# Editing a nanobody against a Massilia HMA domain-containing protein

The target was an HMA domain-containing protein from Massilia.

Target sequence: MEHSLQLNAVLDQSSVDKMLGVLRTMPGIRTVEIAAGSSRVELRYDDDLTSPQEIDTTISRSGFPLLRRPARSGGCCGSCGGV

Starting nanobody, numbered sequentially along the chain: QVQLQESGGGLVQAGGSLRLSCAASERIESFDAMGWFRQGPGKEREFAAAITRDEDRTYYADSVKGRFTISRDNDKNTVYLQMNSLKPDDTAVYYCAAADFPYRTGSYVHFDDAYWGQGTQVTVSS

Here is the predicted structure of the unmutated complex.
């Protein structure tokens, strides 16, 4: 499965290294495309092991605020009744 | 301990072909990626080709794209690098590698915590 992260800021090399360190600890992350000078991270994951919501939550908690609408929003409670 | 054994290197004329093989001591499908890196004389080791567990996606360095083909045979527990249209600039020690969590910057694939083979010399004469 593919997932795109759109970040609030452009990554520098230290942020790239930090984000790779975080993603390496997550089960189910298959591949990551990431570079300094970009604000977008493309990844592939195993949907049996993780989810876009878990990825977004983990990345945000690690200090990488995400832009709205790069993927599904993380909050289940606010959108459970809407389609 | 993971062990990787390369074979198939040697001396070949420019325009020729070689096929490298890499046999693994553990099941190769247990790694997120297998690949080939090379180190030419006086140069740093550089990415050449990779194949990932994710849908057997393949990636090539720009310098080898269209000439090299990576493949794997899970039943034989072996990864291959078919090298065609060889040039003197392809002269290098070729290393097989296995890694979890490969990452990409464009066409370049990085293996940070890889297991490495001993290397096999490929020499292309003009």
């Amino acid at each position: 499965m593919e997932h795109s992260l759109q970040l609030n800021a452009v990554l520098d090399q230290s942020s790239v290294d930090k984000m790779l360190g975080v993603l390496r600890t997550m089960p189910g992350i298959r591949t990551v495309e990431i570079a300094a000078g970009s604000s977008r991270v493309e990844l592939r994951y195993d949907d049996d092991l993780t989810s876009p919501q878990e990825i977004d939550t983990t990345i945000s908690r690690s200090g990488f605020p995400l832009l709205r609408r790069p993927a599904r929003s993380g909050g289940c409670c606010g959108s459970c009744g809407g389609v | 301990q993971v062990q990787l054994q390369e074979s198939g290197g040697g001396l070949v004329q420019a325009g020729g072909s070689l096929r490298l093989s890499c046999a693994a001591s553990e099941r190769i499908e247990s790694f997120d990626a297998m690949g080939w890196f090379r180190q030419g004389p006086g140069k740093e080791r550089e990415f050449a080709a990779a194949i990932t567990r994710d849908e057997d996606r393949t990636y090539y360095a720009d310098s080898v794209k269209g000439r090299f083909t990576i493949s794997r045979d899970n039943d034989k527990n072996t990864v291959y690098l078919q090298m065609n249209s060889l040039k003197p600039d392809d002269t290098a020690v070729y290393y097989c590698a296995a890694a979890d969590f490969p990452y990409r910057t464009g066409s370049y694939v990085h293996f940070d915590d890889a297991y490495w083979g001993q290397g096999t010399q490929v020499t292309v004469s003009s």

Every structure and binding outcome here came from prediction, and none was measured.

## CDR1, CDR2 and the CDR3 contact strip

The first variant changed the nanobody's glutamate 55 to asparagine and phenylalanine 101 to leucine. It ranked level with the starting design, which was kept. In CDR2, Asn55 gave up the salt bridge to target Arg44. In CDR3, the smaller Leu101 no longer reached target Leu20 but still lay against Leu23, Arg24, Ile29 and Val32. New packing by the nanobody's Arg53 and Tyr103 may have offset the losses.

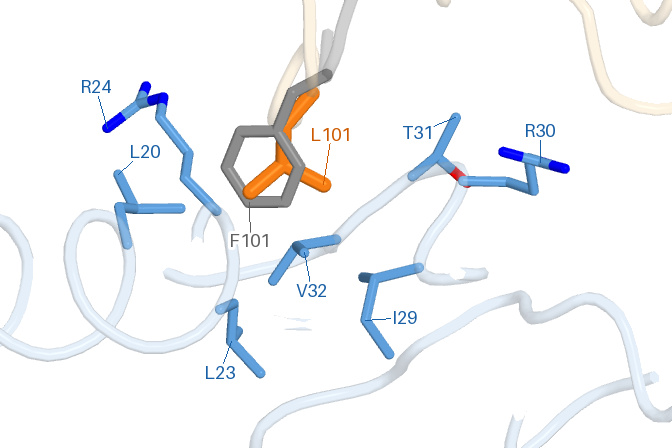
Phenylalanine 101 to leucine near target Leu20, Leu23 and Val32, with the old side chain gray, the new one orange and target residues blue. In every panel, a dashed line is a polar contact in that particular model; only those that persist from model to model count as bonds in the text.

Changing aspartate 32 to leucine, in CDR1, was predicted to boost binding. The aspartate had only grazed target Ile29 and Arg30, whereas leucine settled against Arg30. Arginine has a hydrocarbon stretch below its charged tip, which plausibly offered leucine a surface to rest on. This became the best design so far.

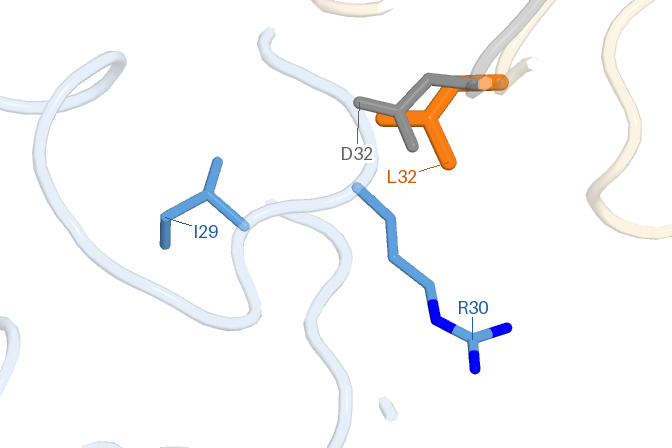
Aspartate 32 to leucine beside target Ile29 and Arg30.

Next came leucine 32 to isoleucine, aspartate 54 to glutamate and arginine 104 to tyrosine. The variant ranked far lower and had no reliable bound model. Asp54 had formed a salt bridge with target Arg44, while Arg104 had paired with target Glu33 and made backbone hydrogen bonds to target Val32 and Ile34. Tyrosine cannot supply that positive charge, though the edits could not be judged separately.

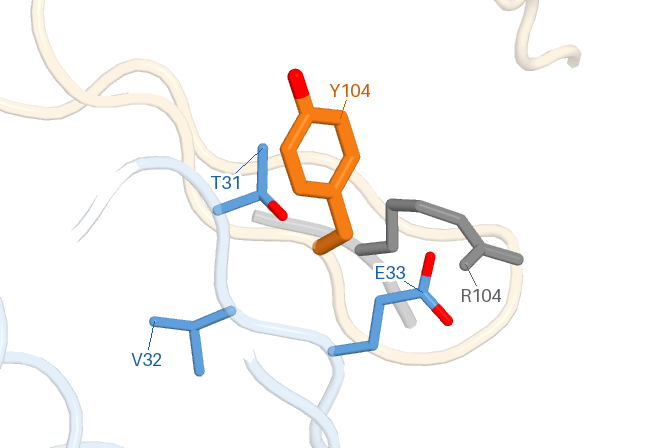
Arginine 104 to tyrosine near target Thr31, Val32 and Glu33.

## The charged edges at target Arg24 and Arg44

A variant with leucine 32 to glutamine, glutamate 55 to tyrosine and aspartate 112 to phenylalanine underperformed in silico. It removed the acids that paired with target Arg44 and Arg24, along with the leucine resting on Arg30. Its placement was too uncertain to show which loss mattered.

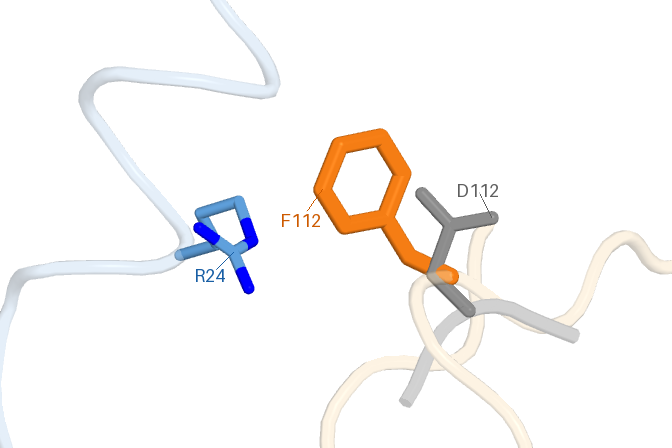
Aspartate 112 to phenylalanine beside target Arg24.

Alanine 99 to serine, together with phenylalanine 101 to leucine, was predicted to diminish binding sharply, and no dependable complex emerged. Ala99 had made no lasting target contact, and Leu101 had been tolerated in the first variant. The contacts did not explain the size of the drop.

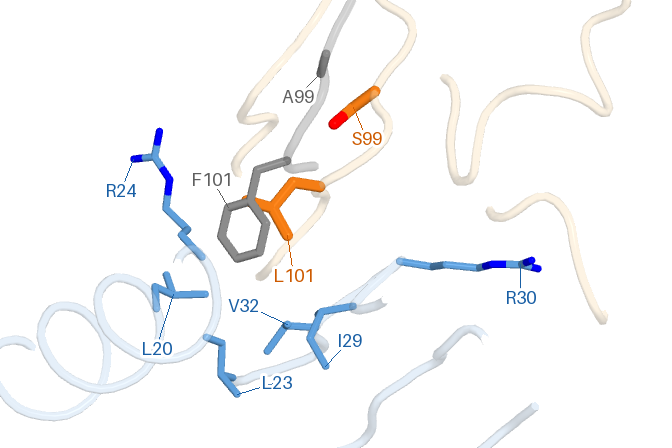
Phenylalanine 101 to leucine and alanine 99 to serine, with target Leu20, Leu23, Arg24 and Val32.

On its own, aspartate 112 to asparagine ranked lower. This CDR3 aspartate had lain against target Arg24 and formed a salt bridge with it. Asparagine is nearly the same shape but neutral, so the charge probably mattered, although the new pose was unresolved.

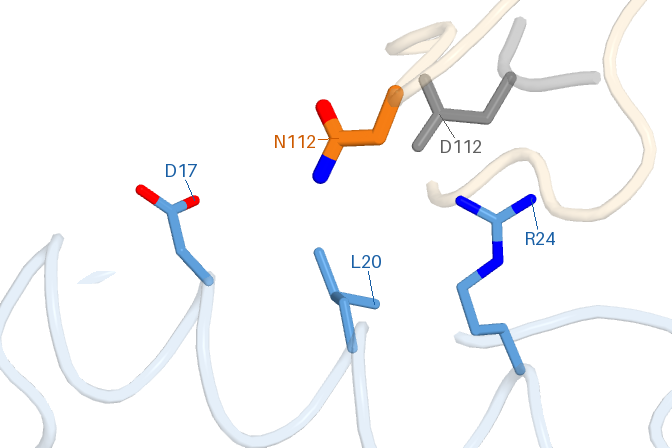
Aspartate 112 to asparagine near target Asp17, Leu20 and Arg24.

Combining leucine 32 to aspartate, arginine 104 to tyrosine and aspartate 113 to serine underperformed badly in silico. The variant undid the earlier CDR1 gain and removed charges that had paired with target Glu33 and Arg24. It had no trustworthy pose from which to apportion the effect.

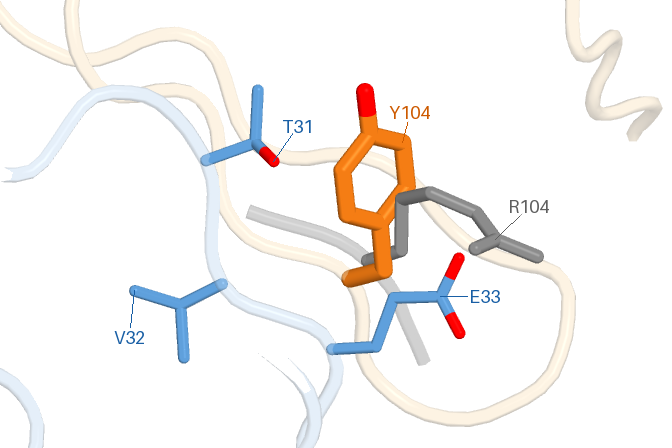
Arginine 104 to tyrosine alongside target Thr31, Val32 and Glu33.

Glutamate 55 to glutamine was predicted to diminish binding and left the docking uncertain. A neutral amide cannot keep the salt bridge to target Arg44. Yet the first variant had lost that bridge without an overall penalty, so its value seemed to depend on the surrounding residues.

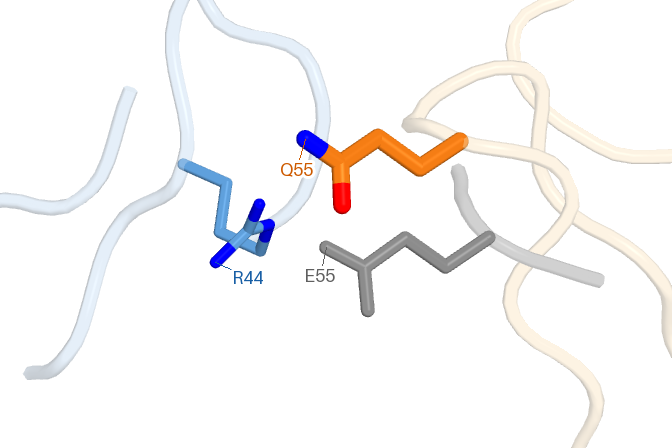
Glutamate 55 to glutamine beside target Arg44.

With aspartate 113 to glutamine, the ranking was essentially unchanged, and the edit was not kept. The salt bridge to target Arg24 gave way to a hydrogen bond with that residue's backbone, apparently an even trade. Of the neighboring nanobody aspartates, Asp113 looked easier to replace than Asp112.

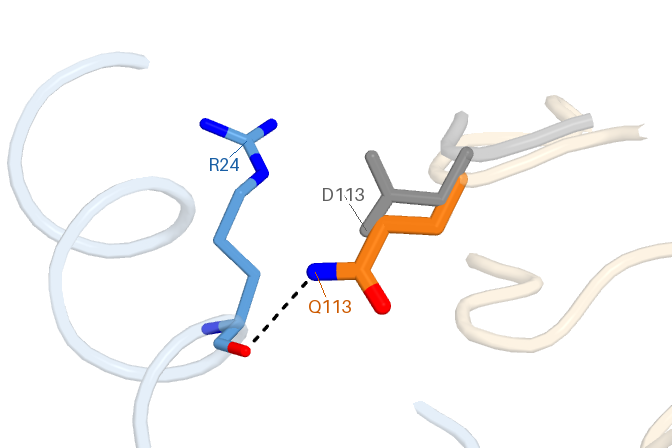
Aspartate 113 to glutamine beside target Arg24.

## CDR3 along the target's helix and strand

The next variant carried phenylalanine 101 to aspartate, proline 102 to aspartate and arginine 104 to tyrosine. It ranked far lower, without a credible bound arrangement. Phe101 had nestled against target Leu20, Leu23, Arg24 and Val32. This largely hydrophobic patch would be an awkward place to bury an acid, and the charge partner for target Glu33 was gone too.

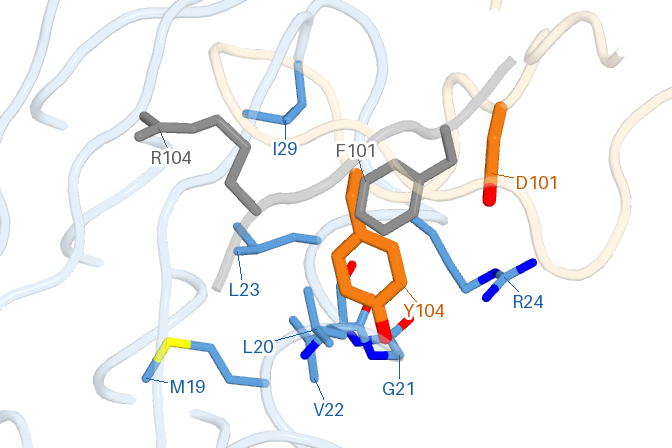
Arginine 104 to tyrosine and phenylalanine 101 to aspartate, laid onto the earlier design's pose near target Leu20, Leu23 and Arg24.

Phenylalanine 101 to leucine, proline 102 to glutamine and aspartate 113 to valine together were predicted to diminish binding greatly. Pro102 had only brushed target residues 30 to 32, but replacing it may have loosened the loop just as the side chain at 101 shrank and a salt bridge to target Arg24 disappeared. No firm pose was available to check this.

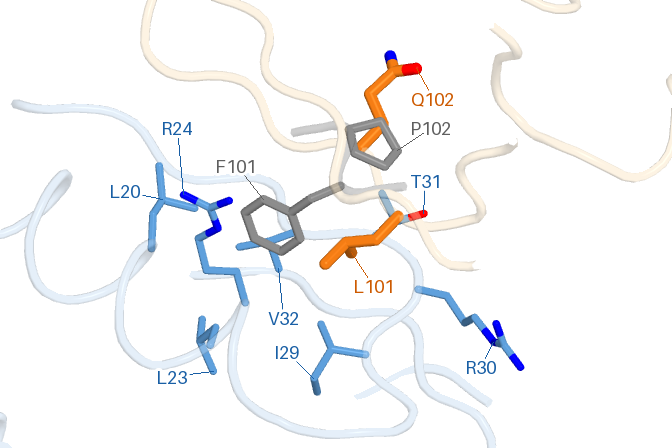
Phenylalanine 101 to leucine and proline 102 to glutamine near target Leu20, Leu23, Arg30 and Val32.

Another large drop in rank followed phenylalanine 101 to tryptophan, arginine 104 to tyrosine and threonine 105 to aspartate. Tryptophan may have crowded the hydrophobic patch, and aspartate added charge where Thr105 had skimmed target Ile34 and Ala35. The complex could not be modelled with confidence. Every variant containing Tyr104 had fared poorly, though always with other edits present.

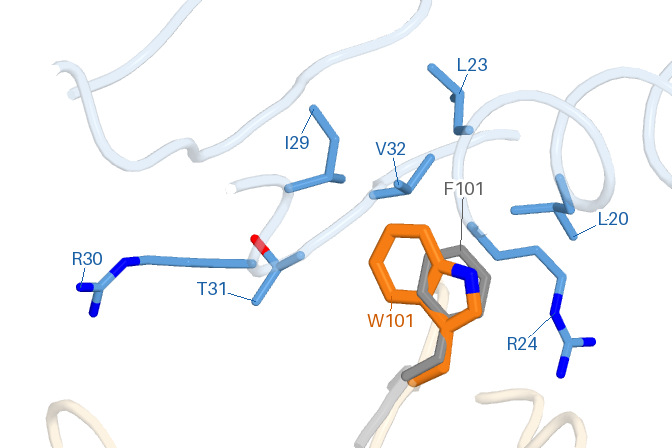
Phenylalanine 101 to tryptophan near target Leu20, Leu23, Arg24 and Val32.

Leucine 32 to asparagine, paired with threonine 105 to valine, outperformed the best design so far in silico and replaced it. Asn32 still rested on target Arg30, so that contact did not require a hydrophobic residue. Val105 lightly touched target Val16 and Ile34, nonpolar neighbors suited to a methyl group in place of threonine's hydroxyl.

Elsewhere, the nanobody's Gly106 gained a backbone hydrogen bond to target Ile34, and its Tyr59 gained a hydrogen bond to target Glu33. Asp54 switched its salt bridge from target Arg44 to Arg30. The added bonding along the strand may explain the gain, but neither edit could be credited alone.

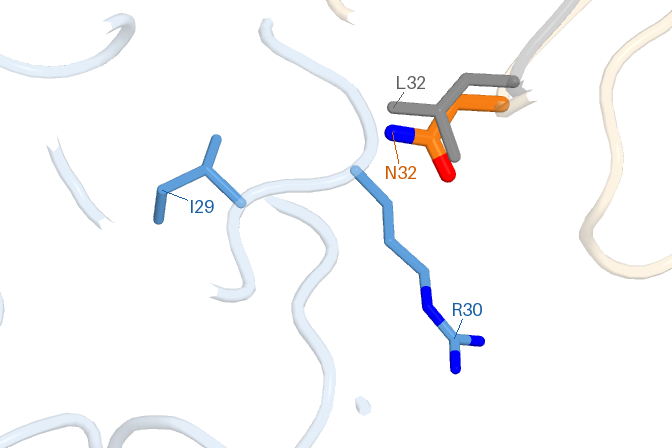
Leucine 32 to asparagine beside target Ile29 and Arg30.

## CDR loops around the target's strands

Threonine 52 to isoleucine, aspartate 54 to glutamate and arginine 104 to isoleucine underperformed by a wide margin in silico. Ile52 grazed target Thr31 as threonine had, Glu54 paired with target Arg44 instead of Arg30, and the nanobody's Asn32 lost its hold on Arg30. Ile104 kept the backbone bonds to target Val32 and Ile34 but could not form the salt bridge to Glu33. This suggested that backbone pairing alone was not enough there.

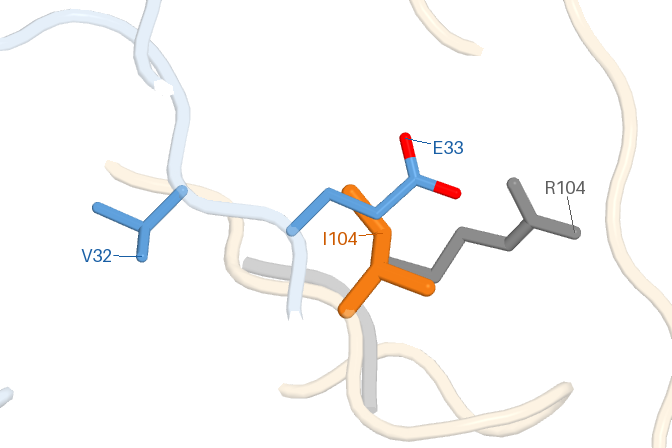
Arginine 104 to isoleucine beside target Val32 and Glu33.

Aspartate 54 to glutamate with proline 102 to methionine ranked lower. Unlike proline, methionine has a backbone NH to donate, and Met102 made backbone hydrogen bonds with target Arg30 and Val32. The nanobody's Asn32 also gained hydrogen bonds to target Arg30 and Thr31. However, Glu54 found no steady partner, and Phe101 slid from target Leu20 and Leu23 toward Ile29. Those losses may have outweighed the new bonds.

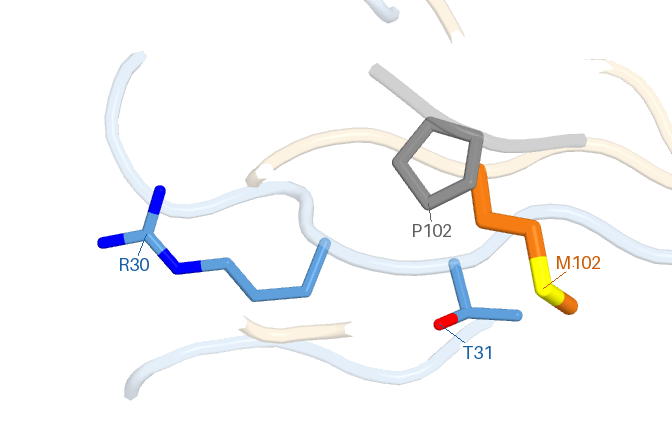
Proline 102 to methionine beside target Arg30 and Thr31.

A drop in binding was predicted for arginine 53 to lysine, tyrosine 103 to histidine and aspartate 113 to asparagine. Lys53 still put a positive charge near target Arg30. His103 kept tyrosine's contacts with target Leu20 and Val32, though its smaller, more polar ring may have suited them less. Asn113 stayed against target Arg24 without the salt bridge.

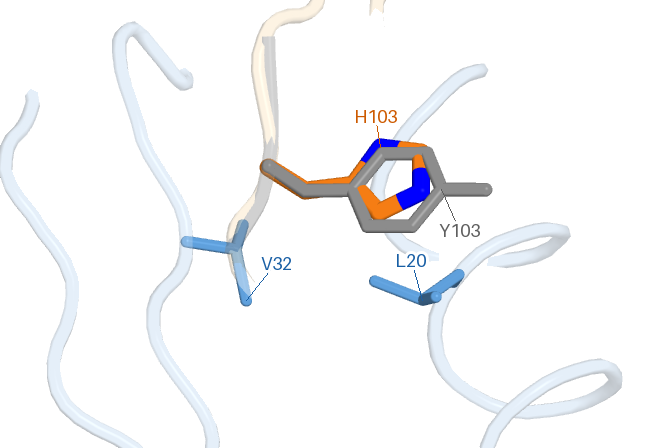
Tyrosine 103 to histidine beside target Leu20 and Val32.

The variant with asparagine 32 to tyrosine, glutamate 55 to glycine and aspartate 113 to asparagine also underperformed in silico. Tyr32 spread across target Ile29 and Arg30, but the other edits removed salt bridges to target Arg44 and Arg24. The wider packing, and a new bridge from the nanobody's Asp56 to Arg44, apparently did not compensate.

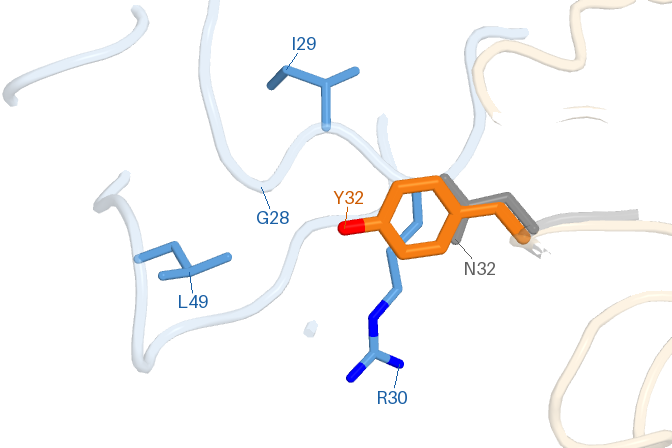
Asparagine 32 to tyrosine near target Gly28, Ile29, Arg30 and Leu49.

Threonine 52 to isoleucine, aspartate 54 to glutamate and proline 102 to methionine were together predicted to boost binding, making a new best design so far. Met102 and Asn32 again formed their hydrogen bonds along the target strand. This time Glu54 reached target Arg44 for a salt bridge and hydrogen-bonded to the backbone of target Met1. The nanobody's Glu55 lost its bridge to Arg44, and Phe101 again traded target Leu20 for Ile29.

Only Ile52 separated this variant from the lower-ranked pairing of Glu54 and Met102, so it made the difference in this setting. Since it merely skimmed target Thr31 and Arg44, it may have acted by positioning CDR2.

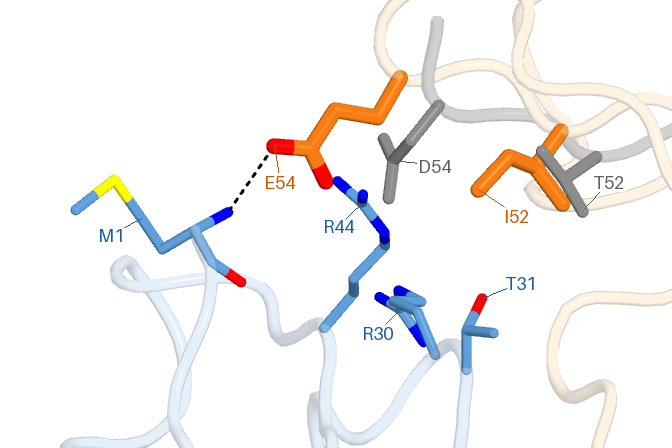
Aspartate 54 to glutamate and threonine 52 to isoleucine near target Met1, Arg30, Thr31 and Arg44.

Phenylalanine 101 to leucine, tyrosine 108 to glycine and histidine 110 to tyrosine ranked lower. Leu101 kept contact with target Arg24, Ile29 and Arg30 but fell short of Val32. Positions 108 and 110 had no stable target contacts before or after, so any effect from them was probably indirect. The nanobody also lost the hydrogen bonds from Asn32 to target Thr31 and from Glu54 to target Met1.

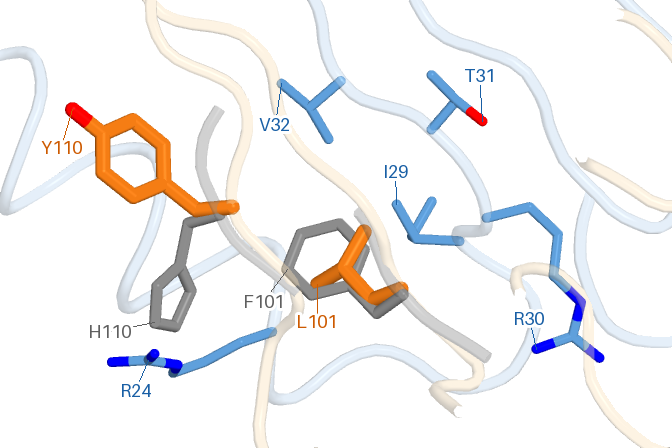
Phenylalanine 101 to leucine and histidine 110 to tyrosine, with target Arg24, Ile29, Arg30 and Val32.

## The whole interface

The best design overall carried Asn32, Ile52, Glu54, Met102 and Val105. It ranked far higher than the starting nanobody, with moderate confidence in its predicted interface.

Final sequence: QVQLQESGGGLVQAGGSLRLSCAASERIESFNAMGWFRQGPGKEREFAAAIIREEDRTYYADSVKGRFTISRDNDKNTVYLQMNSLKPDDTAVYYCAAADFMYRVGSYVHFDDAYWGQGTQVTVSS

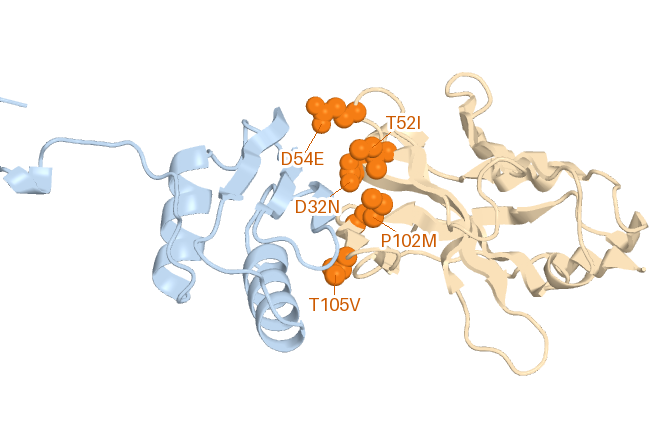
The final complex, with the target pale blue, the nanobody pale orange and side chains that differ from the start as orange spheres.

The predictions favored a CDR3 that paired backbone to backbone with target Arg30, Val32 and Ile34, through nanobody positions 102, 104 and 106. They favored aromatic side chains at 101 and 103 over the patch around target Leu20, Ile29 and Val32, and a small hydrophobic one at 105 against target Val16. At nanobody position 32, a compact amide could both pack on the target and hydrogen-bond to it.

Around that core, the favored charges were Arg104 facing target Glu33, Asp112 facing target Arg24, and a CDR2 acid facing target Arg44. Glu54 with Met102 paid off only when Ile52 accompanied them. The predictions argued against neutralizing Asp112 and, less directly because those edits came in groups, against replacing Arg104 or moving away from Phe101.